# A minibinder on the surface of shikimate kinase

The surface this binder covered, on shikimate kinase from Eubacteriales, combined exposed hydrophobic side chains, a glycine-containing loop, and a stretch of loops and helices rich in lysine and arginine. The binder was a 65-residue protein with four helices.

Target sequence: MKNIVLVGFMGSGKSSIGHRLARKLGYQFVDTDYAIEEVTGLTVEQIFAKHGIKRFRGEEVLLVSKLADKEGVVIATGGGLVLNSQNVEKLQQNGIFICLQASPETICKRVKNKRTRPLLARGNLKEKVIKLLQERKDAYDMADLTISTDHLEPDDIVKIIYKFLLERGVIHGNHSG

Starting binder: MIKRKDLDYVEEIFINGDYELFKAVAKAIIDENGVSKETFLEELYEFSGIDEEIKKMFKKFLDEI

This is the structural model for those sequences.
């Protein structure tokens, strides 16, 4: 059984989609940021505040090494995890990568913070989102499937992923007998 | 020098609207690199462009750390 690795911009729905997909497949679900919080006993915010960037990135590397040895896990990656090419290379050894892509407009609509939403609507911050997504183009270029989520509900996205996995022979449509 | 990937990460957090995490990560970047808040703020201003509300928000957040 291969792992399913969800990548994409923060707020693209990786954790929500990942949790639904794992339920549908009968796979274990791991959100990498949450897993680090469980192992350390600290929130991500607390790790940065008390121990810094190097400690958090180290926790990501350790977690990735453990996950690379597993099978049948849906992995929702934290926003910075795949910017480390070594993390990507390890996960690629037994993983199918799925990029959840959203347009800058869709990202703006999905932000619920009342102070941030108006800034995104003015278009100035939207242009910076475009630039940031362009800079991440190569980081997501490894994906085996890229799904534009712009006009899709979570269940529709899960159906698309499920069909892709069937067509690739990663999973089978029949349940165990 | 501040790594581009670390700036990308904190900018993404700001876009997502998690301002407490933004402040924690910003402080960690400043401390790790031994830069001034002013130097880090200049990097963020390149991200924000000339939007005055965003610049005020960044300055306020950095004053709080």
């Amino acid at each position: 059984m291969k792992n399913i690795v969800l990548v994409g911009f923060m707020g693209s729905g990786k954790s929500s989609i990942g949790h639904r997909l794992a339920r549908k497949l009968g796979y274990q679900f791991v959100d990498t940021d949450y897993a680090i919080e469980e192992v350390t006993g600290l929130t991500v915010e607390q790790i940065f505040a008390k121990h810094g960037i190097k400690r958090f990135r180290g926790e990501e590397v350790l977690l990735v090494s453990k996950l690379a040895d597993k099978e049948g896990v849906v992995i929702a990656t934290g926003g910075g995890l795949v910017l480390n090419s070594q993390n990507v290379e390890k996960l690629q050894q037994n993983g199918i990568f799925i990029c959840l892509q959203a347009s800058p407009e869709t990202i703006c609509k999905r932000v619920k913070n009342k102070r941030t939403r108006p800034l995104l609507a003015r278009g100035n911050l939207k242009e910076k989102v475009i630039k940031l997504l362009q800079e991440r183009k190569d980081a997501y270029d490894m994906a085996d499937l890229t799904i534009s989520t712009d006009h899709l509900e979570p269940d529709d996205i899960v159906k698309i992923i499920y069909k892709f996995l069937l067509e690739r022979g990663v999973i089978h449509g029949n349940h165990s007998g | 020098m501040i790594k581009r990937k670390d700036l990308d990460y904190v900018e993404e957090i700001f876009i997502n609207g998690d301002y407490e995490l933004f402040k924690a990560v910003a402080k960690a970047i400043i401390d790790e690199n031994g830069v001034s808040k002013e130097t880090f703020l200049e990097e963020l201003y390149e991200f924000s462009g000339i939007d005055e509300e965003i610049k005020k928000m960044f300055k306020k957040f950095l004053d709080e750390i």

Nothing was measured in the laboratory: all structures and effects on binding were computed predictions.

At the start, the binder's helix 1 lay against target F9, M10, G79 and G80, and helix 2 ran along target V44 to K54. Helices 3 and 4 reached target L119, L125 and K128. Each trial made substitutions in the best design so far and was compared with it.

## Contacts across the helices

Trial 1 made L21T+D51S+M57D, and the predicted effect was much weaker binding. Binder L21 had rested against target V44 and E45, binder D51 had formed a salt bridge with target R122, and binder M57 had touched target R115 and L119. The variant could not be placed reliably. Making two hydrophobic side chains shorter and polar may have removed too much buried surface.

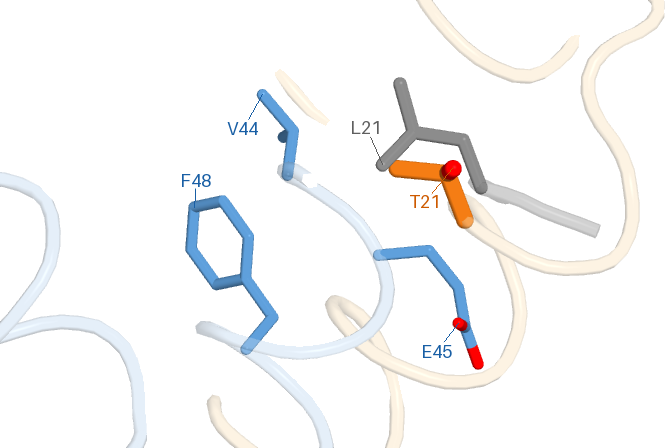
L21T near target V44, E45 and F48, with the old side chain gray, the new one orange and target residues blue. These views use one predicted model apiece and draw its polar contacts as dashes; only those that persist from model to model count as bonds in the text.

Trial 2, F14H+Y19H, was computed to be very unfavorable for binding. Binder F14 had touched target L125, while binder Y19 had lain against target N113 and R115 and hydrogen-bonded to target T116. No dependable binding mode emerged. Histidine is smaller and more polar than either original residue, so it may have filled these sites poorly.

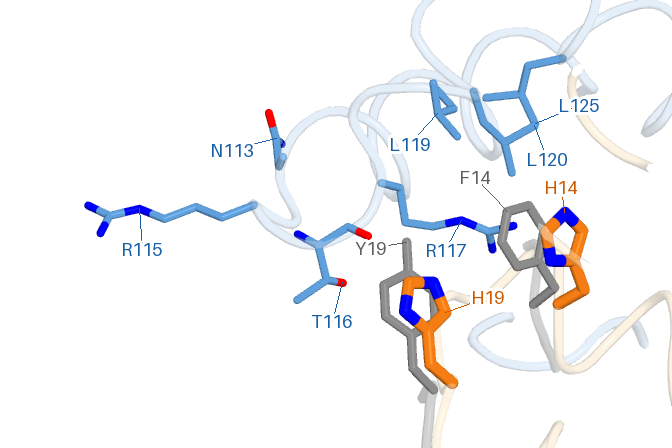
F14H+Y19H with target N113, R115, T116 and L125.

Trial 3 evaluated I15L+L21M+E32K, and this binder was predicted to bind far more weakly than the starting design. Binder I15 had contacted target F9 and V129, binder L21 target V44 and E45, and binder E32 target K54. The new contacts were uncertain. Altered hydrophobic shapes could have spoiled the fit, or the added lysine could have repelled target K54.

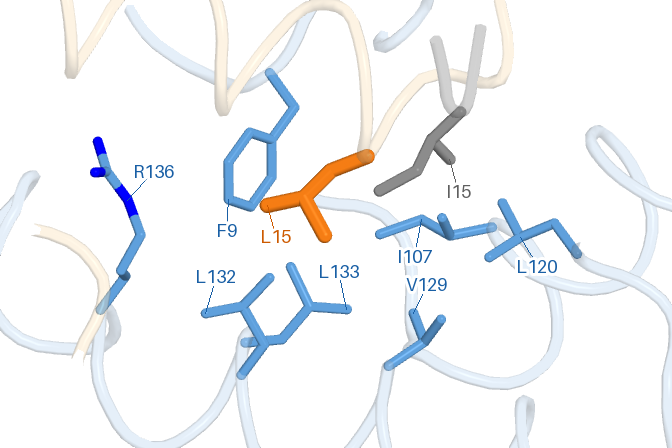
I15L among target F9, V129 and L132.

## Around target L83, L119 and R136

For K5E+M57E, in trial 4, the predicted affinity improved. Binder position 5 kept its contact with target L83, and position 57 stayed against target L119 but left target R115. Elsewhere, binder D8 traded contact with target L132 and proximity to the like-charged target E135 for a salt bridge with target R136. Binder F14 moved from target L125 to T116.

Added negative charge may have suited this basic surface, and glutamate offers more aliphatic reach than the aspartate tried at position 57, although neither substitution was isolated. Both were carried forward.

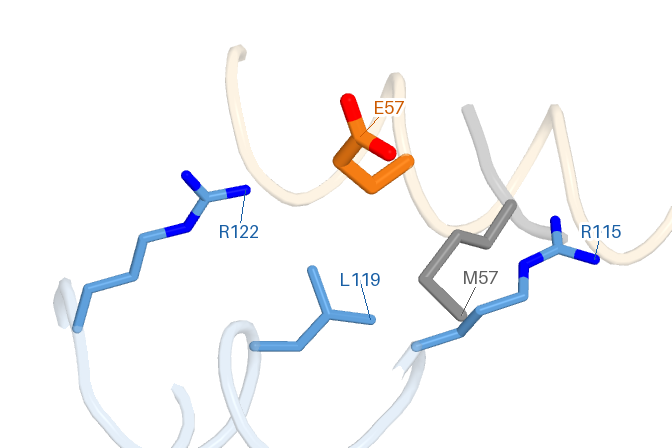
M57E beside target R115, L119 and R122.

In trial 5, the predicted effect of E11I+A24V+F61L was weaker binding. Binder position 11 exchanged a salt bridge with target R136 for contact with target L133. Binder V24 added target F48 and A49 to alanine's contact with target E45, whereas binder L61 lost target R115 and L119 and only grazed R117. The binder shifted, and its Y9 and I13 lost target R57 and M10, respectively. The new hydrophobic contacts apparently did not repay these losses.

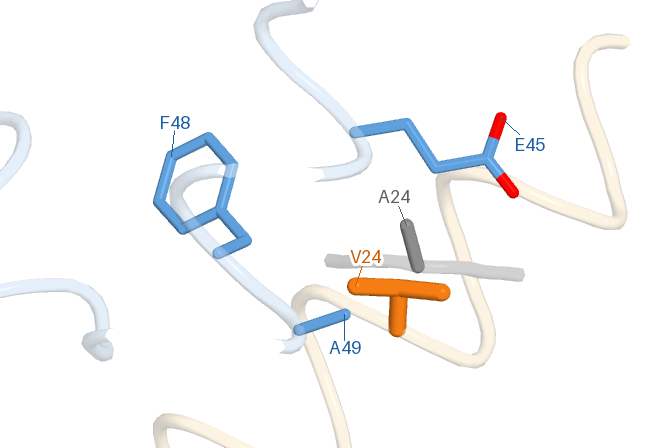
A24V facing target E45, F48 and A49.

## Around target F9, M10 and F48

Trial 6, E12F+D51Q, was modelled as strongly unfavorable. Binder E12 had nestled against target F9 and M10 while pairing with target R136, and binder D51 had made a backbone hydrogen bond to target N124. The variant found no convincing position. A bulky phenyl ring cannot replace a salt bridge, which may explain part of the decline.

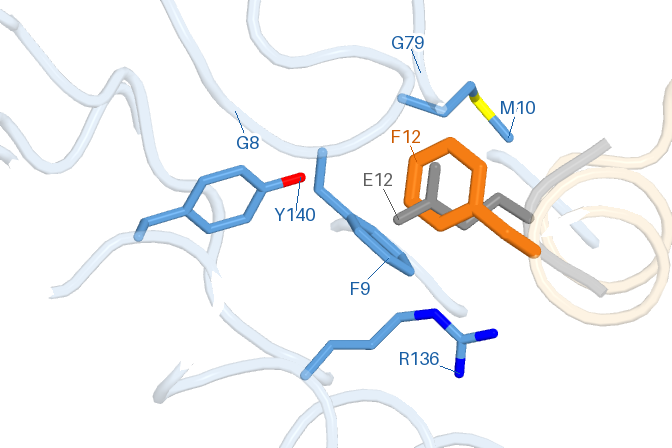
E12F near target F9, M10 and R136.

Trial 7 tested F14H+E20L+V25A, and this binder was expected to bind much more weakly than the best design so far. Binder F14 had touched target T116, binder E20 had sat near the like-charged target E45, and binder V25 had met target F48. The new arrangement was unresolved. Any relief of repulsion may have been outweighed by poorer packing at positions 14 and 25.

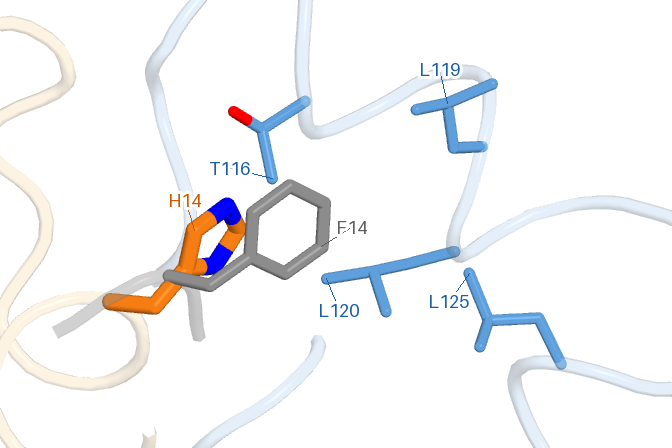
F14H, overlaid on the earlier design's pose, near target T116, L119 and L125.

For E12Q+Y19F+V25K, in trial 8, the computed affinity fell steeply, and no trustworthy complex resulted. Glutamine removed the charge with which binder E12 had paired with target R136. Binder Y19, previously against target R115, lost its hydroxyl, and lysine put a charge where binder V25 had met target F48. Any of these could have contributed.

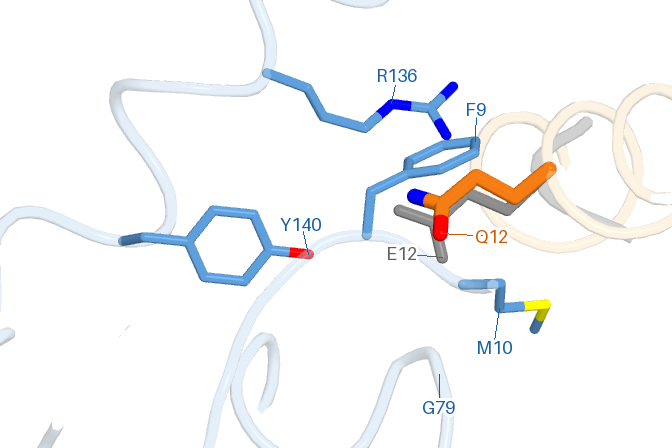
E12Q, overlaid on the earlier design's pose, with target F9, M10 and R136.

## Helices 1 and 2 and their neighbors

In trial 9, the predicted effect of D8S+E20K+I50E was stronger binding. Binder S8 replaced the salt bridge to target R136 with a hydrogen bond and kept the backbone hydrogen bond. Binder K20 lay against target E45, plausibly relieving the repulsion between two glutamates. Binder E50 gave up isoleucine's contact with target K128.

The binder also shifted. Its R4 gained a salt bridge with target E135 and its I15 reached target K128 and L132, while its Y9, F14 and Y19 lost target M10, T116 and R115, respectively. The gain could not be assigned to one substitution, and all three were kept.

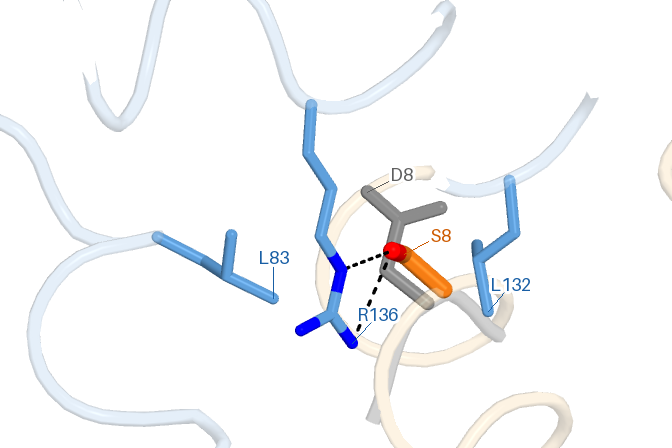
D8S near target L83, L132 and R136.

Trial 10, Y9F+F61L, was predicted to be unfavorable. Without its hydroxyl, binder residue 9 kept target F48 and G79 but lost R57 and G80. Binder D6 also left target I53. Binder position 61 had no persistent target contact before or after, so the missing hydroxyl was the more visible explanation, though leucine could have disturbed the binder's own packing.

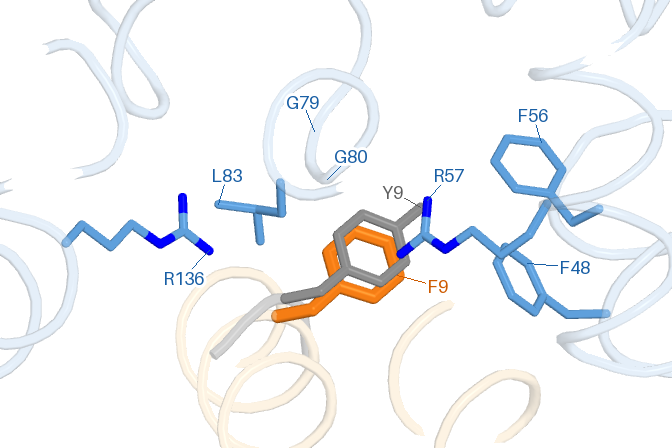
Y9F among target F48, R57, G79 and G80.

## From target K128 across to E45

Trial 11 evaluated E11D+S48G, and this binder was predicted to bind more strongly than the best design so far. Binder E11 had only brushed target K128 and L132, whereas D11 formed a salt bridge with the former and settled against the latter. Binder G48 preserved the backbone hydrogen bond to target K128.

Elsewhere, binder F14 gained target K128, binder D51 and I54 gained contacts with target N124, and binder A28 lost target I53. Shorter side chains may together have allowed a closer fit around target K128. Both substitutions were carried forward.

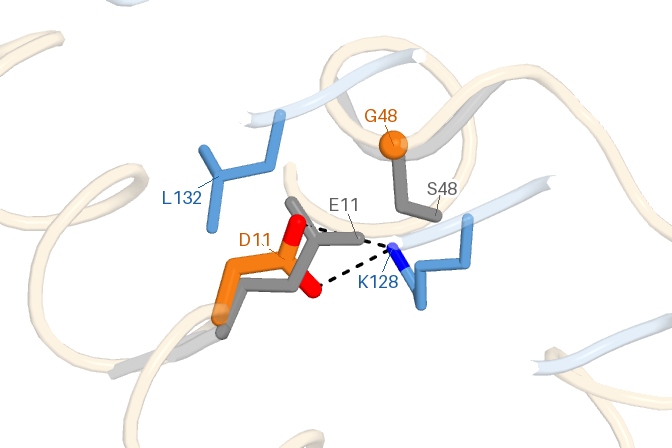
E11D+S48G beside target K128 and L132.

For F14E+N16L+K20I, in trial 12, the modelled affinity declined sharply. Binder F14 had leaned on target K128, binder N16 on target M10 and binder K20 on target E45. The first two had also made backbone hydrogen bonds to target R117 and K112, respectively. The variant's placement was uncertain, but losing an aromatic ring, an amide and a complementary charge may have disrupted several sites at once.

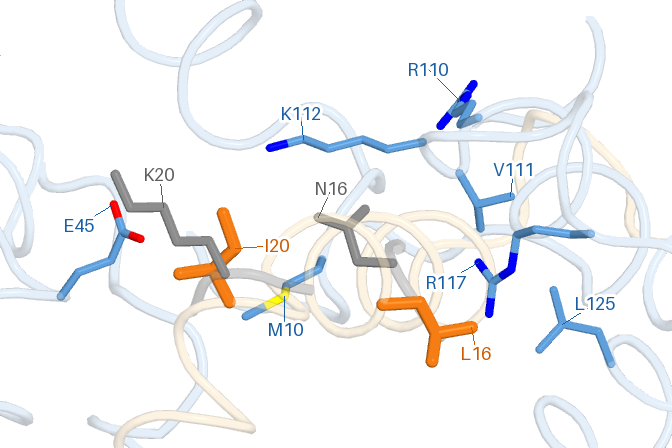
N16L+K20I, overlaid on the earlier design's pose, with target M10, E45 and K112.

In trial 13, the expected effect of S8D+K20L+E32D was much weaker binding. Binder D8 regained its salt bridge with target R136, but binder L20 scarcely reached target E45. The shorter binder D32 hydrogen-bonded to the backbone of target I53 and lost the salt bridge with target K54. Binder F14 and G48 also let go of target K128, and binder E53 left target L119. The restored salt bridge apparently could not offset such widespread losses.

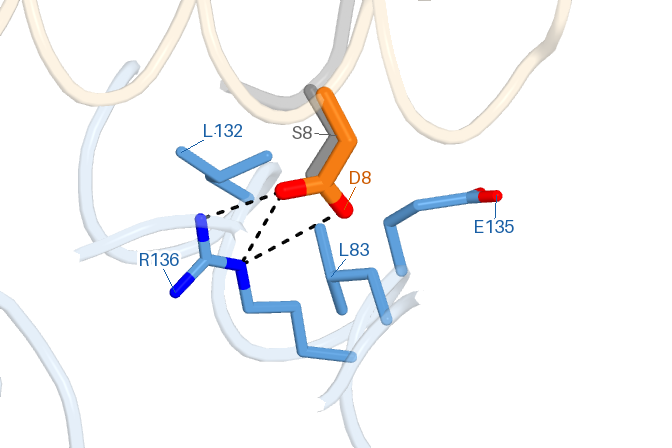
S8D with target L83, E135 and R136.

Trial 14, E5I+K20L+A28F, was computed to be highly unfavorable. Binder E5 had touched target L83, binder K20 target E45, and binder A28 target G52. No reliable arrangement was found. Alanine against glycine suggested a close approach with little room for phenylalanine, although removing two charges may also have mattered.

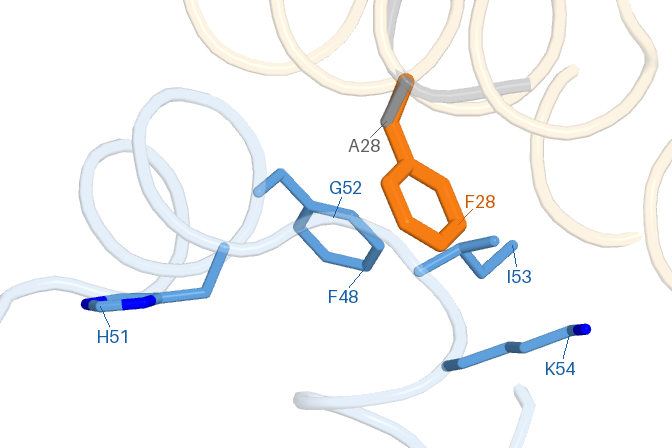
A28F, overlaid on the earlier design's pose, near target F48, G52 and I53.

Trial 15 tested T39V+F58W, and this binder was predicted to bind about as strongly as the best design so far. Binder position 39 made no lasting target contact in either form, and either ring at binder position 58 rested against target K128. The similar contacts fitted the neutral result, and neither substitution was kept.

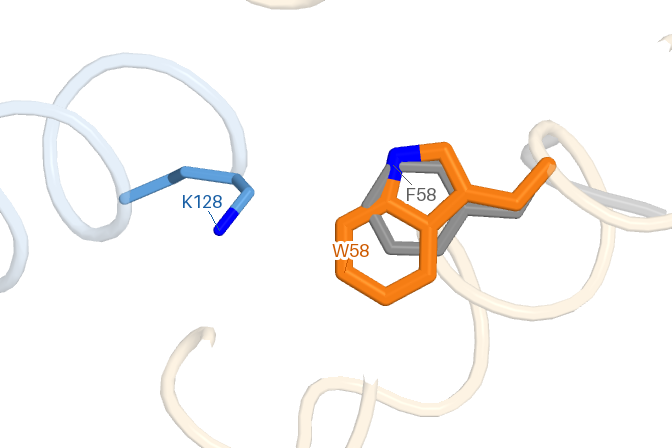
F58W beside target K128.

## The whole interface

The best design overall came from trial 11. It carried K5E+D8S+E11D+E20K+S48G+I50E+M57E, had a confidently modelled interface, and was predicted to bind far better than the starting design.

Final binder: MIKREDLSYVDEIFINGDYKLFKAVAKAIIDENGVSKETFLEELYEFGGEDEEIKKEFKKFLDEI

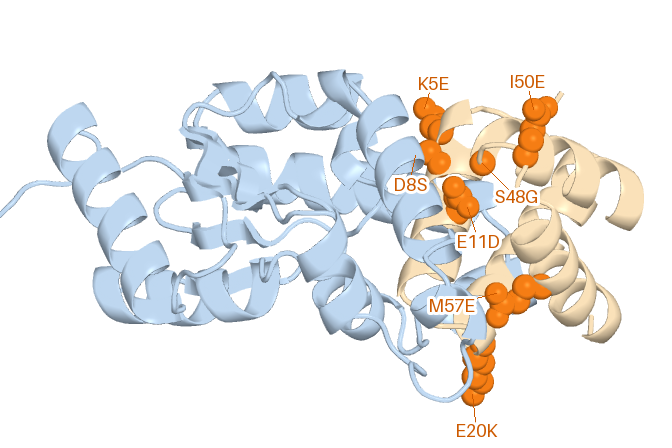
The final complex, with the target pale blue, the binder pale orange and side chains that differ from the start as orange spheres.

On helix 1, the predictions favored a mixture of polar and hydrophobic groups: binder Y9 against target F48, R57, G79 and G80, binder E12 and S8 engaging target R136, binder D11 and F14 at target K128, and the branched binder I15 among target F9, V129 and L132.

On helix 2, they favored binder Y19 near target N113 and R117, a positive K20 opposite target E45, hydrophobic L21 and V25 against target V44 and F48, a small A28 at target G52, and an E32 long enough to pair with target K54. Beyond these, the favored binder had glycine at position 48 and glutamates at 5, 50 and 57, with either phenylalanine or tryptophan tolerated at 58.

Because substitutions always came in groups, these preferences remained inferences. The predictions argued against removing the charge at binder position 12, replacing the rings at 14 and 19, putting an aliphatic residue at 20, shrinking or charging 25, and crowding 28.